# Redesigning a four-helix minibinder against a DUF5655 domain protein

The target is a DUF5655 domain-containing protein from an unclassified Acidobacteriota bacterium; the sequence used may be only one domain of it. The binder is a 71-residue minibinder made of four helices. Everything below, structures and outcomes alike, was computed: none of these proteins was made or tested, and every effect on binding is a prediction.

Target sequence: MAGRECHHCHEWIEEGAAHDCWTTTEAALTEDLSDDLRDAWERLRETAAAFGDQRIYASGTAIMFSRQSCYFFVRPRRSHLQVCVFLDRAVRAPQVRRVERKSASKLANIIHVRHRDEVEPPITDWLREAYDLPDKLAARAAKPTTRRKSRTKGTGRRVSRG

Starting design: DEFERYKHMSLEQLKQLLIDLVFAAALEHGNVEEILEEIKSRISKIKGDSEESKRKVFDIGKSFMRRIRRR

Predicted structure:
């Protein structure tokens, strides 16, 4: 009797029953956002979409921004947007609440955004860094190491450091 | 059939989507590394781009999301 219809799979979901449908929409995930959080979300989405080619998926509880793989995602919450940025480093900044390892090479930097005014540097710089990471790694692998690696290898720097 | 929405993805795209979804959910419950290793292990055994393989991966994803949400 009490319950609702899932707007994705159209199954009736009784009040309190578990429902495992992970198919969702951006609209569904953002429909309960406060005006401030919705404004922040819209600015965040517009900023990220402008970086270049990517796929944006709404699935489960999160909106995923994917290039070759997900470079960040957003989980709308009642009091904030949880923004998870995948970088090859841990960002040391007051905005970063938590760092979790995703793989041998990537760390998730978890940030809470509460207002559109937070959607600016340094957060937007980190999103761009995450978007550009594949290009950065490719450029690093192709670039000759002219200043730091080959020239300074175990030589006169010891005399000058000492 | 919820899977129909994802049939167009390659198997690797679907695996990556699944890992990302499970990671996002696991952040709520504090067992991130353990859960990620488990799902990666389960889906790494599945090969090929057949509908059957993709459906297996999809079903594994639903199982993990159910487990995480019950916490």
């Amino acid at each position: 009797m009490a319950g609702r219809e899932c707007h994705h799979c159209h199954e009736w979901i009784e009040e309190g029953a578990a429902h495992d449908c992970w198919t969702t929409t951006e609209a569904a995930l953002t429909e309960d956002l406060s005006d401030d959080l919705r404004d922040a979300w819209e600015r965040l989405r517009e900023t990220a979409a402008a970086f270049g080619d990517q796929r944006i998926y709404a699935s489960g509880t999160a909106i995923m921004f994917s290039r070759q793989s997900c470079y960040f995602f957003v989980r709308p919450r009642r009091s904030h947007l949880q923004v998870c940025v995948f970088l090859d480093r841990a960002v040391r900044a007051p905005q970063v609440r938590r760092v979790e390892r995703k793989s041998a090479s990537k760390l998730a930097n978890i940030i809470h955004v509460r207002h559109r005014d937070e959607v600016e540097p340094p957060i937007t710089d980190w999103l761009r860094e995450a978007y550009d990471l594949p290009d950065k790694l490719a450029a690093r692998a192709a670039k000759p190491t002219t200043r730091r690696k080959s020239r300074t290898k175990g030589t006169g720097r010891r005399v000058s450091r000492g | 059939d919820e899977f129909e929405r994802y049939k167009h993805m390659s198997l690797e795209q679907l695996k990556q989507l699944l890992i990302d979804l499970v990671f996002a959910a696991a952040l709520e419950h504090g067992n991130v590394e353990e859960i990620l290793e488990e799902i990666k292990s389960r889906i790494s055994k599945i090969k090929g781009d057949s509908e059957e393989s993709k459906r297996k991966v999809f079903d594994i994803g639903k199982s993990f999301m159910r487990r995480i949400r019950r916490r």

The site is a greasy patch with a charged rim. On the target's strands, F73, F86, A108 and I110 offer hydrophobic surface, with R75, R98, E100 and K102 close by. Loops add W22, with D20 and C21 beside it, and S69, C70 and R77. The starting design covered this mainly with helix 2. Its F23, A24 and L27 lay against the target's F73, L18 and L21 met W22, and two acids, D20 and E28, paired with K102 and with R75 and R77. Helices 1, 3 and 4 touched the edges.

Each variant below was built on the running best, which at first was the starting design.

1. The first variant carried A24→Y on helix 2, V32→H on helix 3 and M65→W on helix 4, and it ranked lower. In the parent, A24 sat against the target's F73 and its backbone hydrogen-bonded to R75, V32 met E100, and M65 met W22. The variant's placement was too uncertain to read new contacts. Tyrosine is far bulkier than alanine, which may have been hard to fit against F73, but the three replacements cannot be separated.

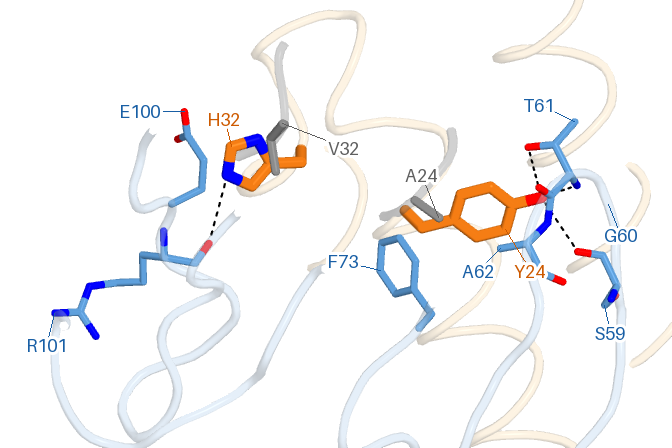
A24→Y and V32→H, old side chains in gray and new ones in orange, with target residues including F73, E100 and R101 in blue. These views use one predicted model apiece and draw its polar contacts as dashes; the text counts only contacts that most of the models share.

2. Next came E2→D on helix 1, M9→R in the loop after it and R66→P on helix 4; together they left the ranking essentially unchanged. E2 had touched the target's C21 and hydrogen-bonded to the backbone of W22, whereas D2 ended near E11, a like charge. R9 likewise came near the target's R55, where M9 had made no lasting contact. R66 had paired with the target's D20, and P66 touched nothing. The binder's own D20 gained a hydrogen bond to the backbone of C70, which may have offset some of these losses.

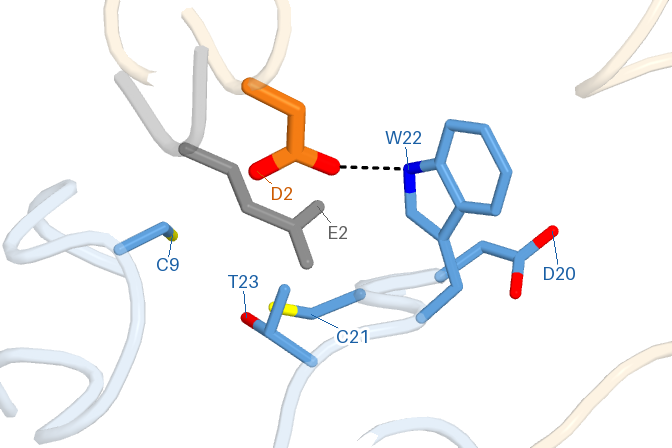
E2→D, with the target's C9, D20, C21, W22 and T23.

3. A single replacement, L17→F on helix 2, came out ahead in the prediction and became the running best. L17 had made only slight contact with the target's S59; F17 lay against Y57. The larger aromatic ring probably suits this tyrosine better than leucine did. The binder's D20 also hydrogen-bonded to the backbone of C70 in this model.

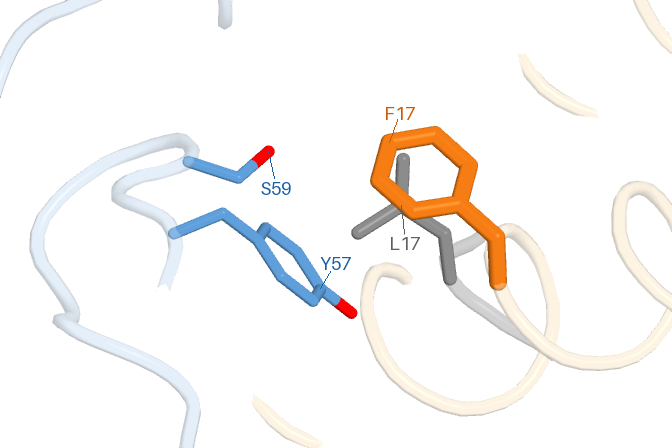
L17→F, with the target's Y57 and S59.

4. E2→L on helix 1 and F23→L on helix 2 were then combined, and the pair is predicted to impair binding. L2 gained packing against the target's W22, where E2 had made only light contacts. L23 kept F86 and K102 but lost F73 and A108, and the binder's D20 lost its salt bridge with K102. L27 shifted from I110 toward F86 and A108. The smaller side chain at 23 probably filled the greasy patch less well, though the pair was not split.

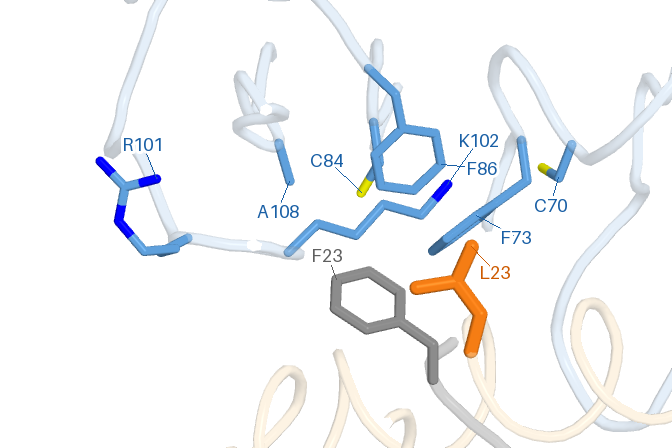
F23→L, with target residues including F73, F86, K102 and A108.

5. With R5→Q on helix 1 and M65→G on helix 4, the variant ranked level with the running best. Q5 hydrogen-bonded to the target's T23, which R5 had only brushed. G65 gave up the methionine's packing on W22 and kept a faint contact with the target's D20. E2 gained hydrogen bonds to the backbone of W22 and T23, and F17 reached S59. These gains may have balanced the lost methionine.

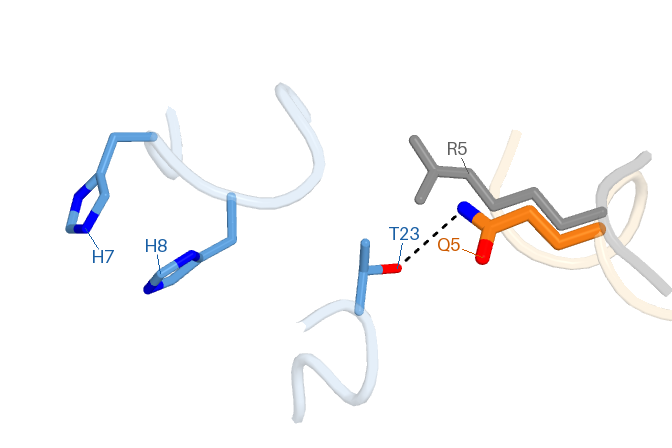
R5→Q, with the target's H7, H8 and T23.

6. Another variant joined L21→F and L27→Q on helix 2 with R69→Q on helix 4, and it ranked far lower. F21 kept W22 and S59 and added Y57. Q27 hydrogen-bonded to the target's R75 and E100, but L27's packing on R98, E100 and I110 was gone, as was its backbone hydrogen bond to R98. Q69 lost a salt bridge with the target's D20, and L36 came away from K102. A polar side chain in place of leucine at 27 is a likely contributor, not a proven one.

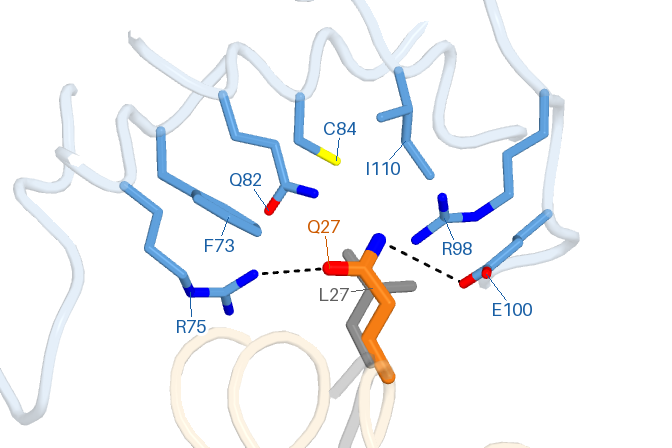
L27→Q, with target residues including F73, R75, R98, E100 and I110.

7. Three replacements on helix 2, Q16→S, D20→E and E28→L, were tried together and are predicted to impair binding severely. Q16 had lain on the target's S69; the binder's D20 had held K102 and the backbone of C70; E28 had paired with R75 and R77. No reliable placement emerged, so the new contacts are unknown. Leucine at 28 cannot pair with the two arginines, which may be part of the cause.

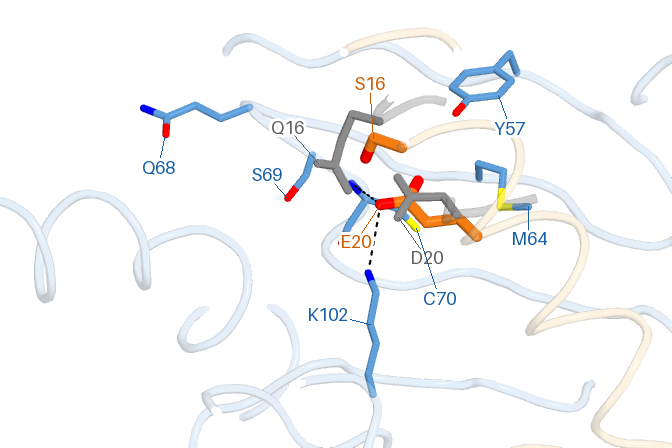
D20→E and Q16→S, with target residues including S69, C70 and K102.

8. Y6→R on helix 1 and F23→H on helix 2 made a variant that fell far behind in the prediction. Y6 had hydrogen-bonded to the target's W22, and F23 had packed on F73, F86, K102 and A108. The model could not settle on a pose. Histidine is smaller and more polar than phenylalanine, a poor match for that patch, but Y6→R may share the blame.

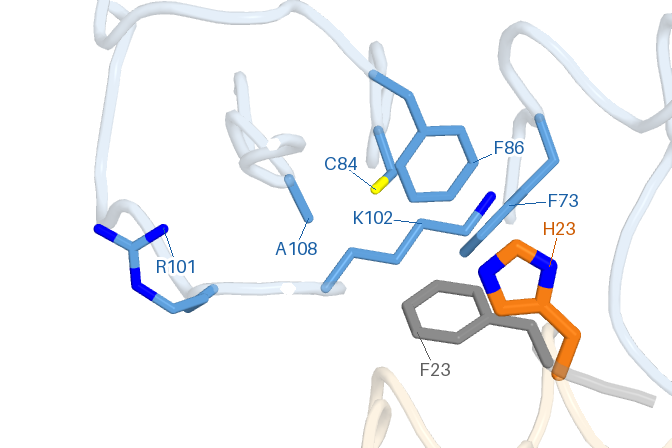
F23→H, with target residues including F73, F86, K102 and A108.

9. On helix 4, R69→E alone made no real difference to the ranking. R69 had formed a salt bridge with the target's D20, and E69 made no lasting contact at all. The prediction therefore seems to place little weight on that exposed charge pair.

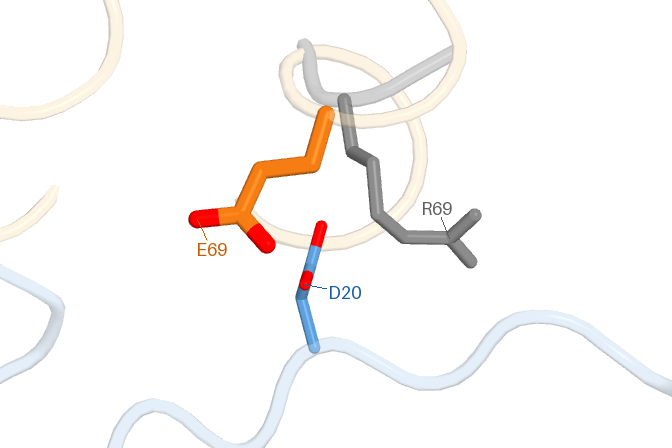
R69→E, with the target's D20.

10. L27→K, on helix 2, was also tried by itself, and it ranked far lower. L27 had packed on the target's R98, E100 and I110, with its backbone hydrogen-bonded to R98. The lysine variant had no dependable pose. Putting a charged side chain where a greasy one met I110 is the likely cause, and here no other replacement clouds the result.

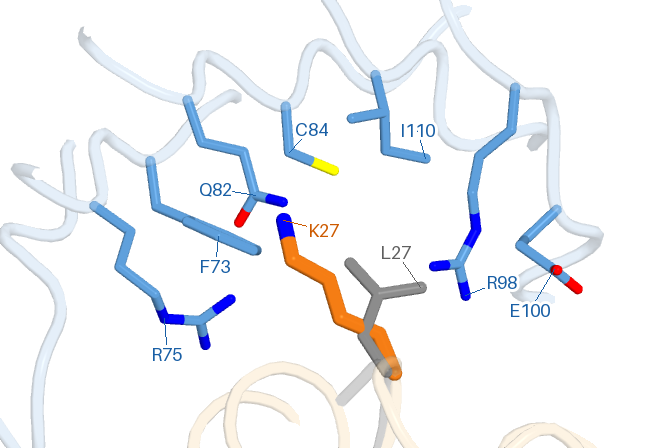
L27→K, laid onto the earlier design's pose, with target residues including F73, R98, E100 and I110.

11. D20→Q, L27→M and E28→R, all on helix 2, gave a variant that is predicted to bind much less well. The parent's D20 had held the target's K102 and the backbone of C70, L27 had covered I110, and E28 had paired with R75 and R77. The new placement was again unreliable. Arginine at 28 would put like charges together, a plausible problem, but the three effects remain tangled.

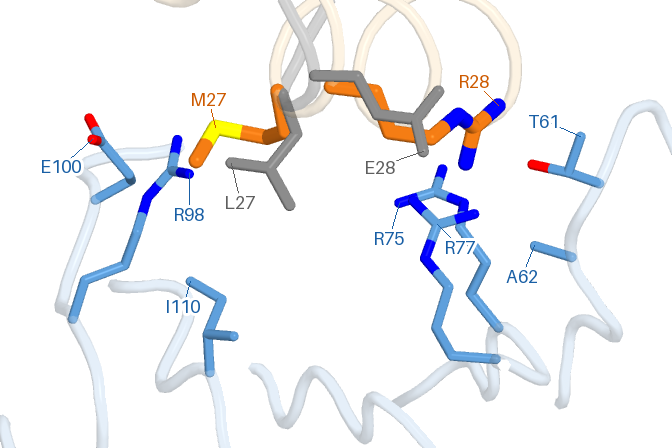
L27→M and E28→R, laid onto the earlier design's pose, with target residues including R75, R77, R98 and I110.

12. Y6→R on helix 1 was next combined with L18→Y and F23→M on helix 2, and the result came out behind in the prediction. R6 and Y18 both packed on the target's W22. M23 held F73 and F86 and gained C70, but lost K102 and A108. The whole pose shifted: the binder's D20 traded its salt bridge with K102 for a hydrogen bond to Y57, and L27 left I110 for F86 and A108. Losing the ring at 23 may have loosened the fit.

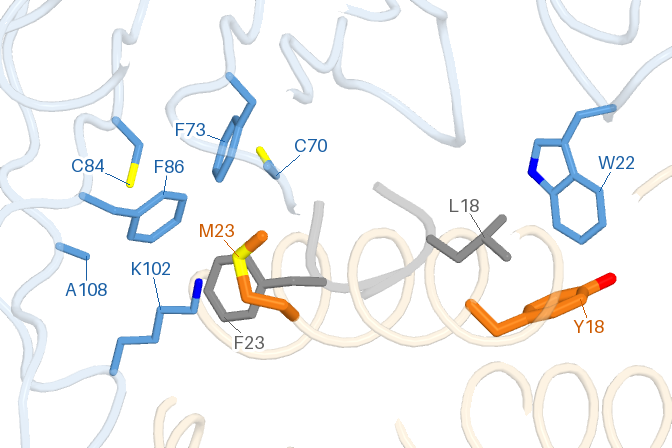
F23→M and L18→Y, with target residues including W22, F73, F86 and A108.

13. E2→Q on helix 1 and L36→M on helix 3 together ranked higher, giving a new running best. The contacts do not explain this. Q2 only grazed the target's H19 and D20, M36 held K102 more loosely than L36 had, and L18 lost its packing on W22. One possibility is that removing a negative charge near the target's acidic D20 helped.

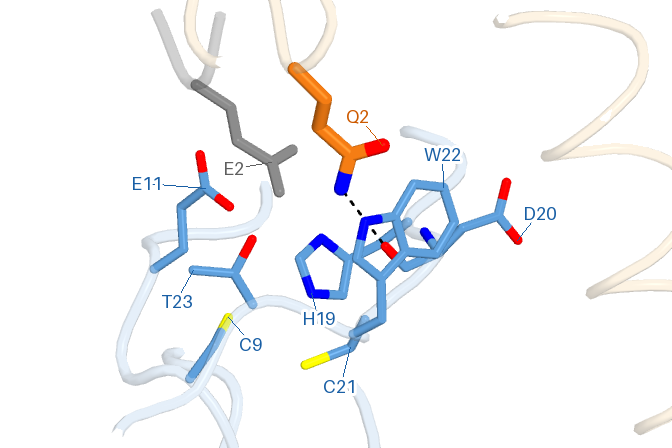
E2→Q, with target residues including E11, D20, C21 and W22.

14. Q16→E on helix 2, made alone, ranked lower. E16 still packed on the target's S69, just as Q16 had, so the direct contact offers no explanation. The one visible loss was F23's packing on F73. The new negative charge may be unwelcome here, but that is a guess.

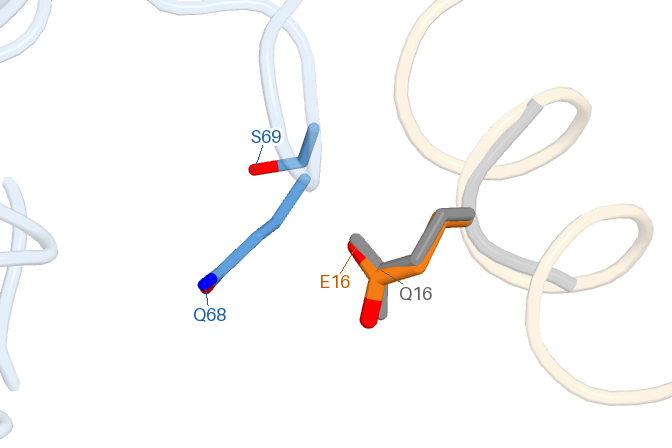
Q16→E, with the target's Q68 and S69.

15. L21→Q and A25→L on helix 2 were joined with K40→H on helix 3, and this variant is predicted to improve binding; it became the running best. Q21 stayed on the target's W22 and added hydrogen bonds to Y57 and S59. L25, like A25, only skimmed R75. H40 kept the hydrogen bond to the backbone of K102 and also packed on S103. L18 regained W22, I19 met K102 and L27 reached F73, while L27 lost its contacts with R98 and E28 its salt bridge with R75. Q21's polar contacts may have helped, but credit belongs to the set.

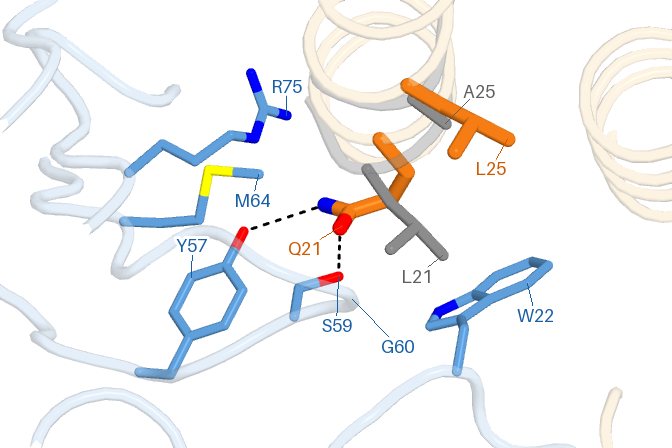
L21→Q and A25→L, with target residues including W22, Y57, S59 and R75.

16. R5→F on helix 1, F23→E on helix 2 and H40→N on helix 3 made a variant that ranked far lower. F5 kept the target's C9 and exchanged E11 for T23. E23 formed a salt bridge with K102 but lost F73 and A108, and N40 made no lasting contact. The pose moved, and the binder's D20 lost K102 while L27 lost I110. A charge facing the greasy patch is a likely part of the trouble.

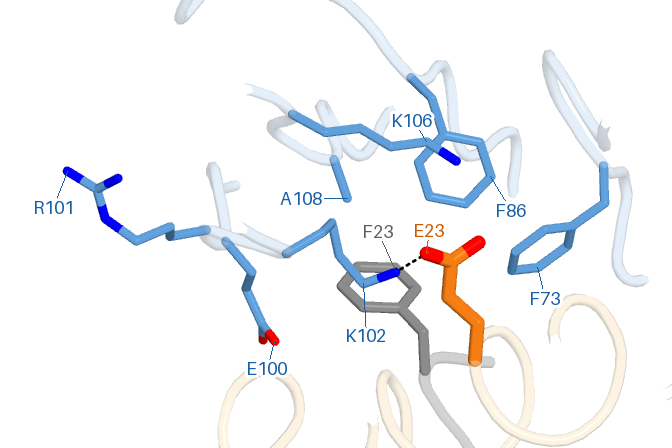
F23→E, with target residues including F73, F86, K102 and A108.

17. S50→T, in a loop, left the design about where it was. Neither side chain touched the target, so a small, similar replacement would be expected to matter little. E28 regained its salt bridge with R75, and K62 lost one with the target's D20.

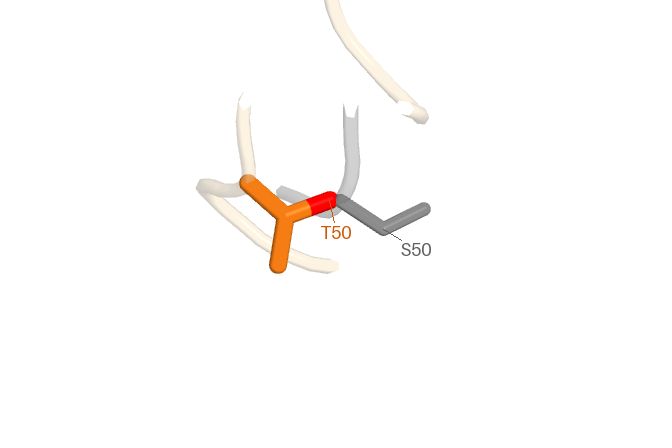
S50→T, with no target residue close enough to be drawn.

The overall best is therefore the variant with L21→Q, A25→L and K40→H, which also carries L17→F, E2→Q and L36→M. It ranked far higher than the starting design, with a confident predicted interface.

Final design: DQFERYKHMSLEQLKQFLIDQVFALALEHGNVEEIMEEIHSRISKIKGDSEESKRKVFDIGKSFMRRIRRR

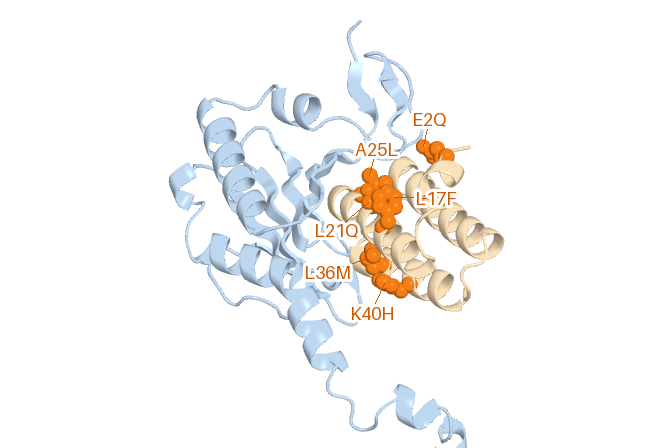
The whole final complex, target in pale blue and binder in pale orange, with the side chains that differ from the start shown as orange spheres.

What this target wants, as far as the predictions go, is a greasy, well-filled helix 2 with acids at its charged edges. Position 27 is the clearest case: leucine is favored over the target's F73 and I110, and lysine alone was heavily penalized. Position 23 favors phenylalanine against F73, F86 and A108; leucine, methionine, histidine and glutamate all appeared in variants that ranked lower, though always with other replacements. An aromatic ring at 17, facing Y57, was favored on its own merits.

Around that core, the predictions favor keeping D20 to face K102 and C70, and E28 to face R75 and R77, although changes there were tested only in groups. Glutamine at 16 was preferred to glutamate. Glutamine at 21 and histidine at 40 belong to a successful set, so their separate worth is unknown, as is that of glutamine at 2. Position 69 on helix 4 looks tolerant, as does loop position 50. The main things to avoid are charged or polar side chains over the hydrophobic patch and, more tentatively, a bulky side chain at 24 or a positive charge at 28.